# Mutating a nanobody against a DUF4164 family protein

The surface this nanobody covers is entirely helical, with aromatic and small hydrophobic side chains lying among charged ones, most of them acidic. It belongs to a DUF4164 family protein from Pseudomonadota, and the sequence shown may be a single domain of that protein.

Target sequence: MADGNDAQRELNEITGALDVLFTLRVEFATWLEEAQSEERKEELDNVFRHVAAMEEEFQRRREAIAKQLAGG

Starting nanobody: EVQLVESGGGLVQPGGSLRLSCAASGRTDNVDAMGWYRQAPGKGRELVAGIDADGSLTGYADSVKGRFTISRDNAKNTLYLQMNSLRPEDTAVYYCAFFFIGGRGGRYIVTTYWGQGTLVTVSS

Here is the predicted structure of the unmutated complex.
């Protein structure tokens, strides 16, 4: 198990990654709405889905680290 | 249906501060994300700051990081942008946006509502 300093560092890094992933999710959502062709919509939907999945995974990891830090 | 009204723009000297507000009305209980965008004359619209529905995630353009803060008052259904240390290059019309993201048949469908915009001019 990581000690408290290592866990806090990982929490900070994951929070930063989540902010980037969220920003990308918002950007891709805008691009998906603006897309003019079915081919472009399908391409953007695929990317958006992967970004959303990564965000969910990192949120789970952040939640787990936060519980570890609270539990001692 | 969602209606968004921005306010708080104006003329300010470099180094000054402004706080923009975006009052939302209508059905906002299922909003997925909100954001502030800006558009300078002759340029494309760019994301300035975003915040997710529960306020746990935020994102900022590199050019405003450390100077601007996005926040939401759920009780008043209002999105804010605190803008500090303003520079002439921050001059733009600022728009708020509410994003609703749904799915049908496995493909994401996005509906976006925009305000009419509020002008921020940073000049001496």
């Amino acid at each position: 198990m990581a000690d408290g300093n290592d866990a806090q560092r990982e929490l900070n890094e994951i929070t930063g990654a989540l902010d980037v992933l969220f920003t990308l999710r918002v950007e891709f959502a805008t691009w998906l709405e603006e897309a003019q062709s079915e081919e472009r919509k399908e391409e953007l939907d695929n990317v958006f889905r992967h970004v959303a999945a990564m965000e969910e995974e990192f949120q789970r990891r952040r939640e787990a680290i936060a519980k570890q830090l609270a539990g001692g | 249906e969602v209606q968004l009204v921005e306010s708080g723009g104006g003329l300010v000297q470099p180094g000054g501060s402004l706080r923009l507000s975006c009052a939302a009305s209508g059905r906002t209980d299922n909003v997925d994300a909100m954001g502030w965008y800006r558009q300078a004359p002759g340029k494309g619209r760019e994301l300035v700051a975003g915040i997710d529905a529960d306020g746990s995630l935020t994102g900022y353009a590199d050019s405003v990081k450390g100077r601007f803060t996005i926040s939401r008052d759920n009780a008043k259904n209002t999105l804010y942008l605190q803008m500090n240390s303003l520079r002439p290059e921050d001059t733009a019309v600022y728009y708020c946006a509410f994003f609703f993201i749904g799915g049908r048949g496995g493909r994401y469908i996005v509906t976006t509502y925009w305000g009419q915009g509020t002008l921020v001019t940073v000049s001496s």

All structures and binding effects described here come from computation, with no experimental measurement. Residues are numbered sequentially along each chain, not by an antibody numbering scheme.

In the starting model, the nanobody's first two binding loops, CDR1 and CDR2, gather around target Phe22. Its framework meets target Val26, Glu27, Thr30 and Glu34, while the third loop, CDR3, reaches from target Val26, Ala29 and Glu33 across to Asp45, Phe48 and Arg49. Each candidate is made from, and compared with, the best design so far, called the parent sequence.

Candidate 1 carries Thr58Gln and Gly59Asp in CDR2. Thr58 has a backbone hydrogen bond with target Asp19, and Gly59 only grazes target Asp19, Phe22 and Thr23. The pair is predicted to destabilize the complex and is dropped. No reliable binding arrangement emerges, so the new contacts are unknown. An aspartate near target Asp19 could be repelled, but its effect cannot be separated from that of Gln58.

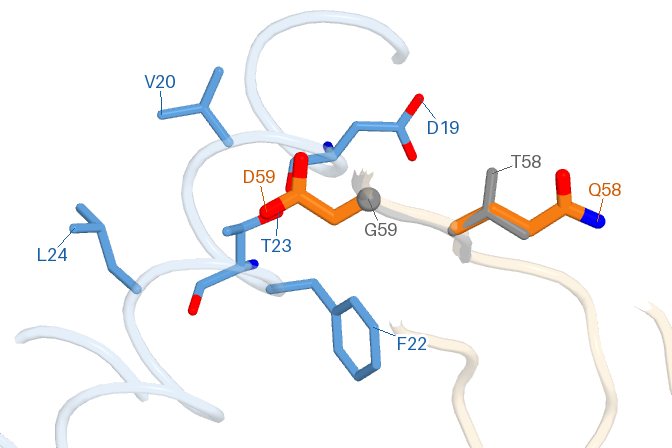
Gly59Asp and Thr58Gln are overlaid on the parent's pose near target Asp19, Phe22 and Thr23, with old side chains in gray, new ones in orange and target residues in blue. Each close-up shows one of several predicted models, with close polar atoms joined by dashes; the text goes by what most predictions agree on, which may be fewer bonds.

Candidate 2 makes the CDR3 mutation Gly102Ile, at a position with no lasting contact with the target. The modelled interaction gets weaker, and the glycine stays. The mutant cannot be placed on the target with confidence. Glycine allows backbone angles that a branched residue resists, so the cost may lie in the shape of the loop.

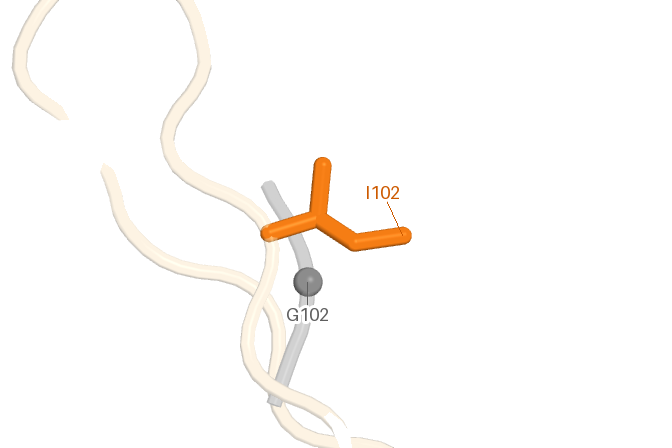
Gly102Ile is shown with no target residue near enough to draw.

Candidate 3 combines Asp52Phe in CDR2 with Tyr108Asn in CDR3. Asp52 rests against target Phe22, while Tyr108 lies on target Phe48 and Arg49 and has a backbone hydrogen bond with Asp45. These mutations are expected to reduce affinity, and neither is kept. The resulting structure is too uncertain to read. Losing the ring at 108 or crowding position 52 could each be responsible.

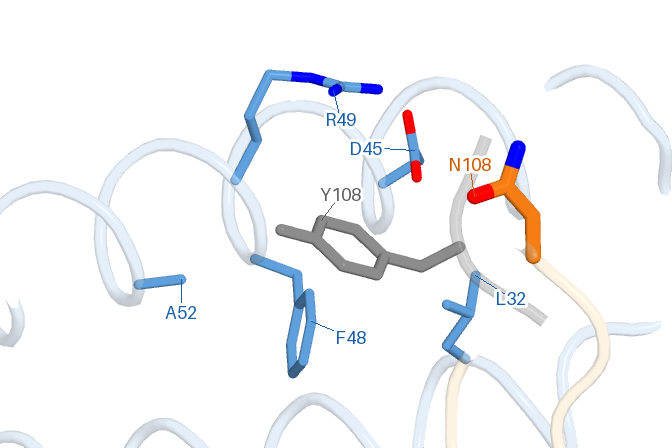
Tyr108Asn is overlaid on the parent's pose beside target Asp45, Phe48 and Arg49.

Candidate 4 changes that same neighbor of target Phe22 on its own, with Asp52Ser. The prediction is a less stable complex, so Asp52 remains. There is again no trustworthy pose. The aspartate may contribute packing or loop support that serine cannot supply.

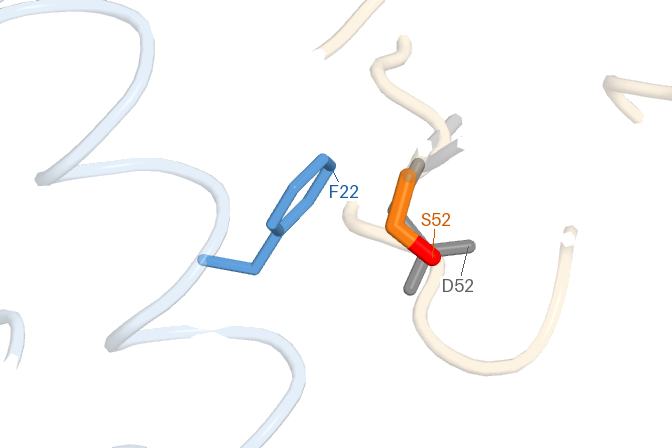
Asp52Ser is shown next to target Phe22.

Candidate 5 introduces Ile109Leu and Thr112Ile in CDR3. Ile109 has no persistent target contact, whereas Thr112 hydrogen bonds to target Glu33 through both backbone and side chain. The modelled interaction gets much stronger, and both mutations enter the parent sequence. Leu109 still makes no steady contact, but Ile112 now sits against target Thr30 and Glu33. Elsewhere, nanobody Phe99 gains contact with target Ala29 and Thr30, and nanobody Lys65 forms a salt bridge with target Asp19. Even polar residues offer carbon surface, and covering it may be worth more than hydrogen bonds that compete with water. The two mutations are not tested apart, however, so the gain belongs to the pair.

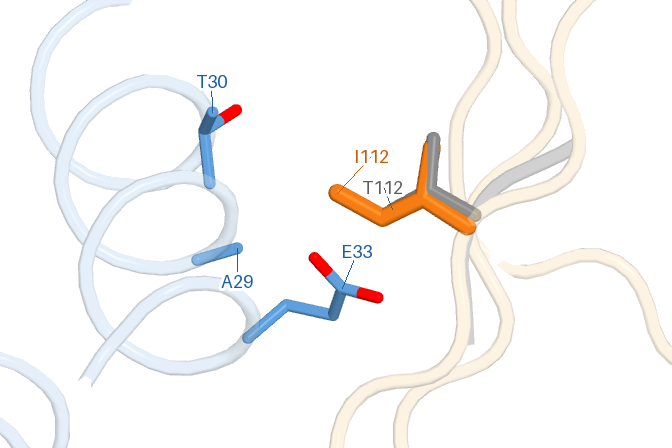
Thr112Ile is shown with target Ala29, Thr30 and Glu33.

Candidate 6, Phe99Tyr, adds a hydroxyl to the CDR3 ring that covers target Val26, Ala29 and Thr30. It is predicted to stabilize the complex and is carried forward. Tyr99 keeps that packing and adds a hydrogen bond to target Thr30. The likely benefit is a polar interaction gained without giving up any of the existing fit.

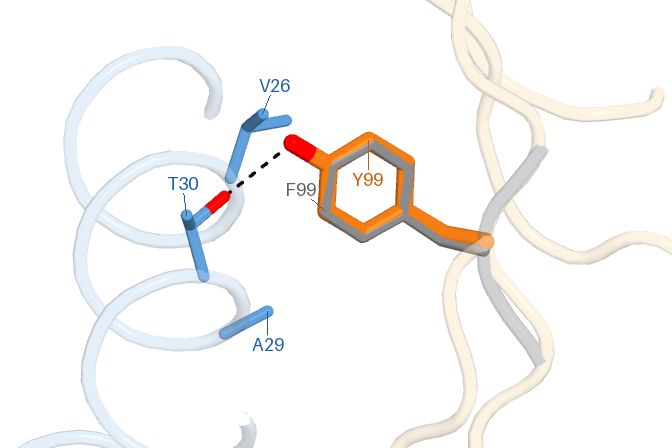
Phe99Tyr is shown against target Val26, Ala29 and Thr30.

Candidate 7 pairs Leu57Phe with Tyr108Arg. In the current parent, Leu57 of CDR2 touches target Leu18, Phe22, Glu55 and Gln59, and Tyr108 still lies on target Phe48 and Arg49. Affinity is expected to fall sharply, and the pair is discarded. With no dependable pose, explanations are tentative: phenylalanine may fit poorly in the leucine's space, and Arg108 would bring positive charge near target Arg49.

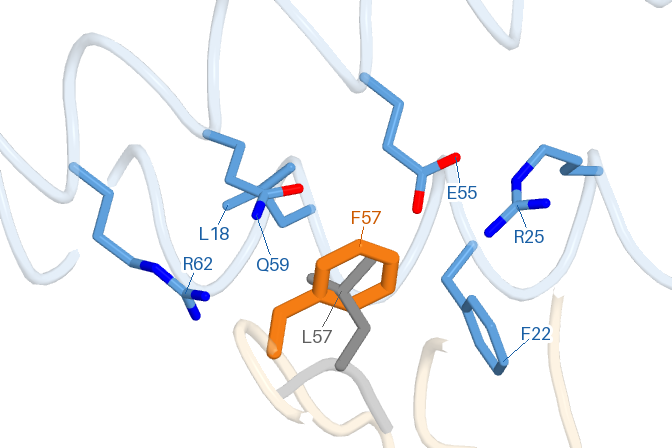
Leu57Phe is shown among target Leu18, Phe22, Glu55 and Gln59.

Candidate 8 is Ala33Ser, at a CDR1 position touching target Phe22. Predicted affinity is essentially unchanged, and the parent sequence keeps alanine. Ser33 touches the same ring, and a salt bridge appears between nanobody Asp32 and target Arg25. An extra contact in a model does not always bring a net gain.

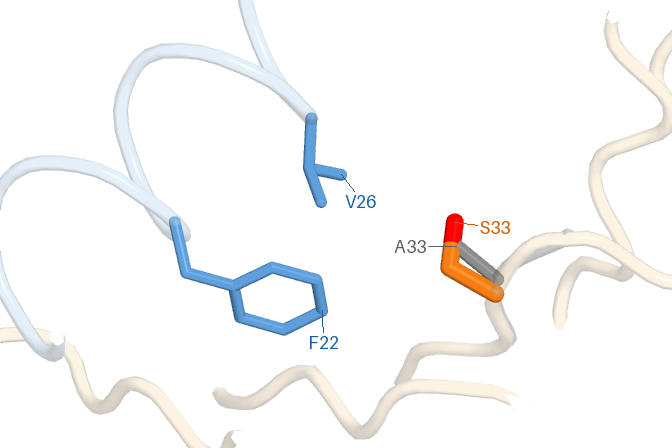
Ala33Ser is shown near target Phe22 and Val26.

Candidate 9 carries Ile51Phe in CDR2 and Arg107Tyr in CDR3. Ile51 just brushes target Phe22, while Arg107 forms a salt bridge with target Glu38 and leans on Lys41 and Asp45. Together they are predicted to destabilize the complex greatly, and both are left behind. Phe51 remains at the margin, and Tyr107 retains only the Asp45 contact. The lost charge pairing is a plausible cause, although the larger residue at 51 could also disturb the nanobody's own packing.

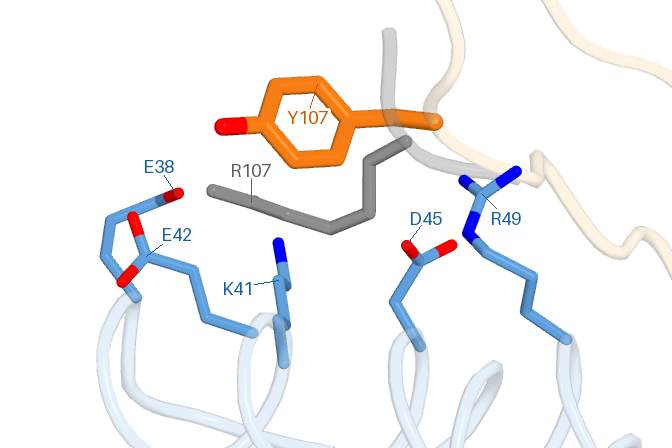
Arg107Tyr is shown with target Glu38, Lys41 and Asp45.

Candidate 10 tests Ser56Val with Tyr108Trp. Ser56, in CDR2, has a backbone hydrogen bond with target Arg62, and Tyr108 spans target Asp45, Phe48 and Arg49. The modelled interaction becomes much weaker, so the parent sequence stands. Val56 hardly reaches Arg62. Trp108 holds on to Asp45 and Phe48 but loses Arg49, and nanobody Val110 loses contact with target Leu32. The bulkier ring may unsettle CDR3, but either mutation could account for the loss.

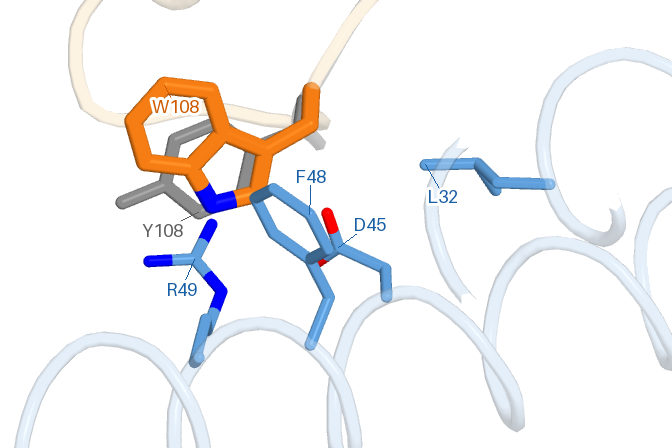
Tyr108Trp is shown beside target Leu32, Asp45, Phe48 and Arg49.

Candidate 11 makes Tyr108Met alone, replacing the ring on target Phe48 and Arg49 with a flexible hydrophobic chain. This is expected to reduce affinity substantially and is not adopted. Met108 keeps the same partners, including the backbone bond with target Asp45, while nanobody Arg107 loses contact with target Lys41. So modest a change in contacts does not explain the size of the effect. A flat, rigid ring may simply fit Phe48 and Arg49 better.

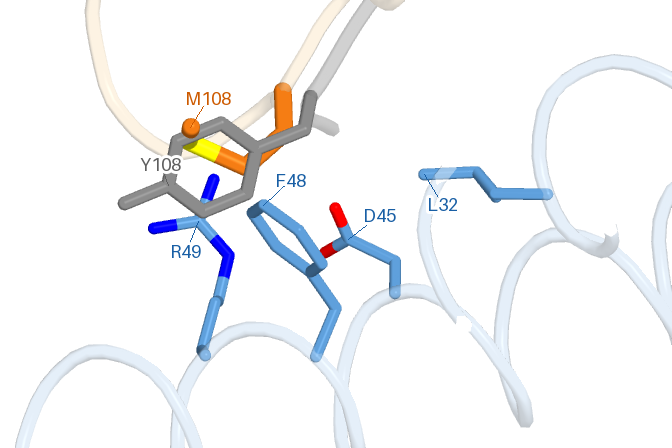
Tyr108Met is shown with target Asp45, Phe48 and Arg49.

Candidate 12, Gly59Lys, puts a long side chain where glycine only skims target Asp19, Phe22 and Thr23. The complex is predicted to be far less stable, and Gly59 is retained. Lys59 does press against Phe22 and Thr23, but the nanobody shifts. Its Tyr37 trades a hydrogen bond to target Thr30 for one to the Val26 backbone, plus packing on Ala29 and Thr30. Its Ala33 leaves target Phe22, and its Ser56 loses the bond with target Arg62. The original arrangement probably has too little room for lysine.

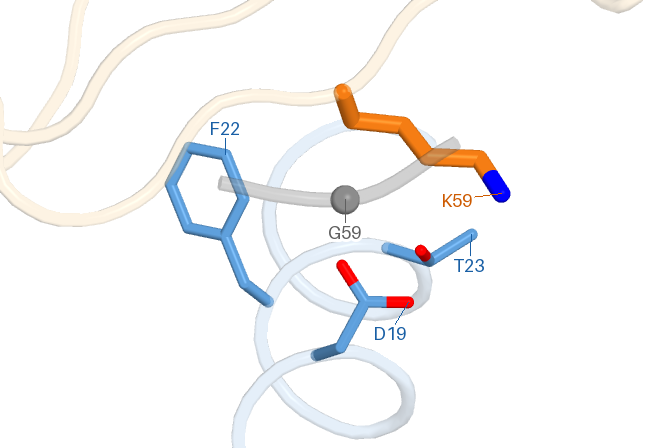
Gly59Lys is shown near target Asp19, Phe22 and Thr23.

Candidate 13 combines Ala33Ile with Gly103Arg. Ala33 touches target Phe22, and Gly103, in CDR3, has no consistent partner on the target. The pair is expected to enhance affinity and becomes part of the parent sequence. Ile33 reaches target Val26 as well as Phe22, while Arg103 lies near target Arg49, a like charge. Fuller hydrophobic packing at 33 is the easier explanation, and it fits the lack of gain from the small serine. Still, neither mutation is isolated, so Arg103 could be helping, neutral or harmful.

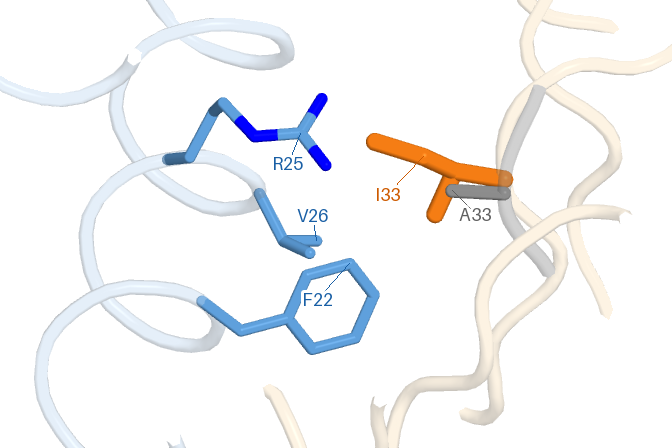
Ala33Ile is shown with target Phe22, Arg25 and Val26.

Candidate 14 introduces Thr58Leu and Val110Arg. Thr58 now makes only glancing contact with target Asp19 and Phe22, whereas Val110 nestles against target Ala29, Leu32 and Glu33. A much weaker modelled interaction rules the pair out, and no convincing pose is found. Although Glu33 offers an opposite charge, arginine may be too long and polar for the valine's site. Leu58 may share the blame.

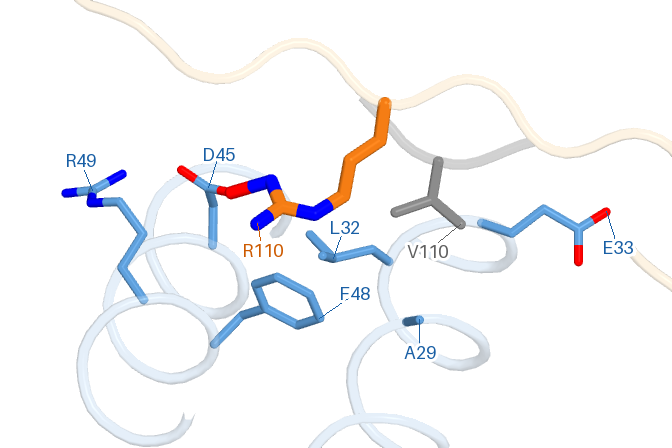
Val110Arg is shown with nearby target residues, including Ala29, Leu32 and Glu33.

Candidate 15 makes Ile112His, at the residue lying on target Thr30 and Glu33. It is predicted to destabilize the complex severely, so isoleucine stays. His112 touches Glu33 and hydrogen bonds to it, but no longer covers Thr30. Nanobody Arg45 also loses its salt bridge with target Glu34, and nanobody Tyr99 comes away from target Val26 and Ala29. As with the earlier threonine, a hydrogen bond to Glu33 seems a poor substitute for aliphatic packing here.

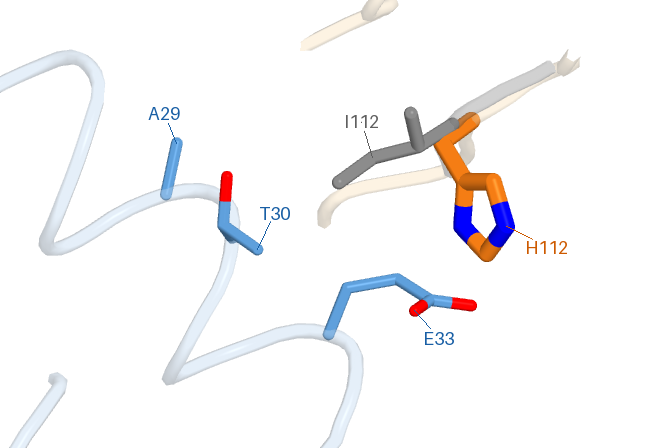
Ile112His is shown beside target Ala29, Thr30 and Glu33.

Candidate 16, Tyr108Phe, removes the hydroxyl from the ring that rests on target Phe48 and Arg49. The modelled interaction is about as strong as before, and the parent sequence keeps tyrosine. Phe108 preserves the packing and the backbone bond with target Asp45, though nanobody Leu47 loses contact with target Glu27. Read alongside the methionine result, this suggests that the ring matters and the hydroxyl is dispensable.

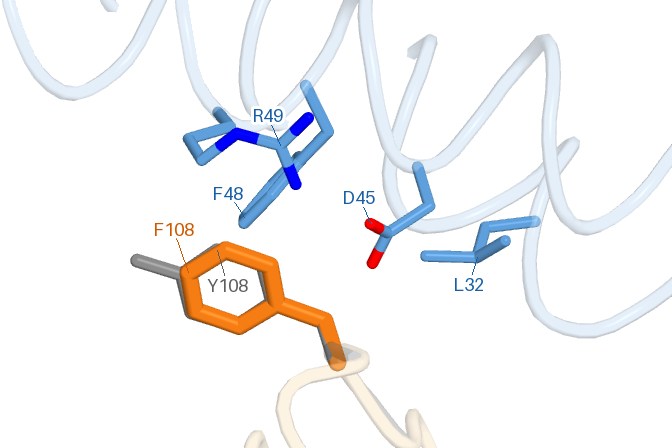
Tyr108Phe is shown against target Asp45, Phe48 and Arg49.

Candidate 17 repeats Tyr108Phe, beside target Phe48 and Arg49, and adds Val110Leu, where valine contacts target Ala29, Leu32 and Glu33. The combination is expected to reduce affinity greatly and is set aside. Both new residues keep their predecessors' partners, so the contacts offer no explanation. Because Tyr108Phe alone makes little difference, the loss points to Val110Leu, at least in this combination. The site may need valine's compact shape.

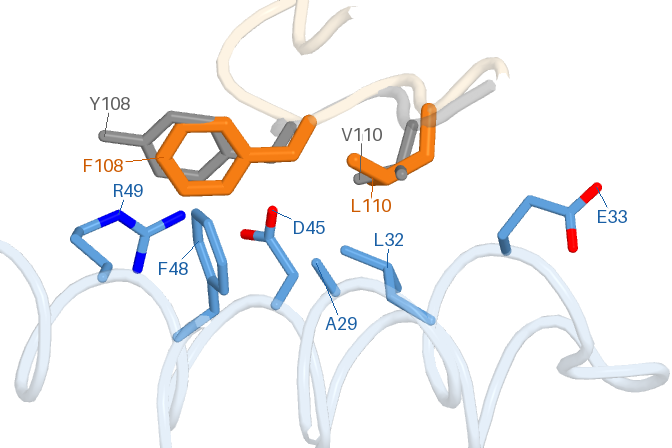
Tyr108Phe and Val110Leu are shown with target Ala29, Leu32, Glu33, Asp45, Phe48 and Arg49.

The best design overall is candidate 13, which carries Ala33Ile, Phe99Tyr, Gly103Arg, Ile109Leu and Thr112Ile. Its interface is modelled with confidence, and its predicted interaction is much stronger than that of the starting nanobody.

Final sequence: EVQLVESGGGLVQPGGSLRLSCAASGRTDNVDIMGWYRQAPGKGRELVAGIDADGSLTGYADSVKGRFTISRDNAKNTLYLQMNSLRPEDTAVYYCAFYFIGRRGGRYLVTIYWGQGTLVTVSS

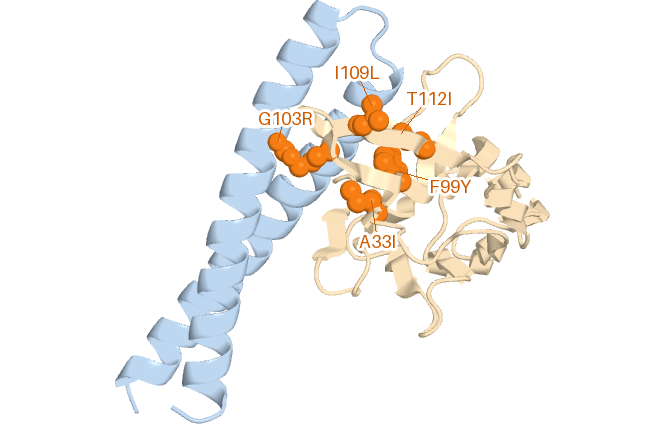
The whole final complex is shown with the target in pale blue, the nanobody in pale orange and the side chains that differ from the start as orange spheres.

Against this target, the predictions favor close hydrophobic coverage of the helical strip formed by Phe22, Val26, Ala29, Thr30 and Glu33. On the nanobody, that means a tyrosine at 99 that both packs and hydrogen bonds, a compact valine at 110, and isoleucines at 33 and 112, each of which arrives with a companion mutation. Nanobody Asp52 and Leu57 complete the cover of target Phe22. Over target Phe48 and Arg49, the favored residue at nanobody position 108 is tyrosine or phenylalanine, with nanobody Ile101 also touching Phe48.

Around this core, the best model pairs nanobody Arg45, Lys65 and Arg107 with target Glu34, Asp19 and Glu38, respectively, and keeps the hydrogen bond from nanobody Tyr37 to target Thr30. The predictions argue against bulky replacements for the nanobody's glycines at 59 and 102, and against serine at 52, methionine at 108, larger residues at 110 and histidine at 112. They favor a new hydrogen bond when it leaves the surrounding packing intact.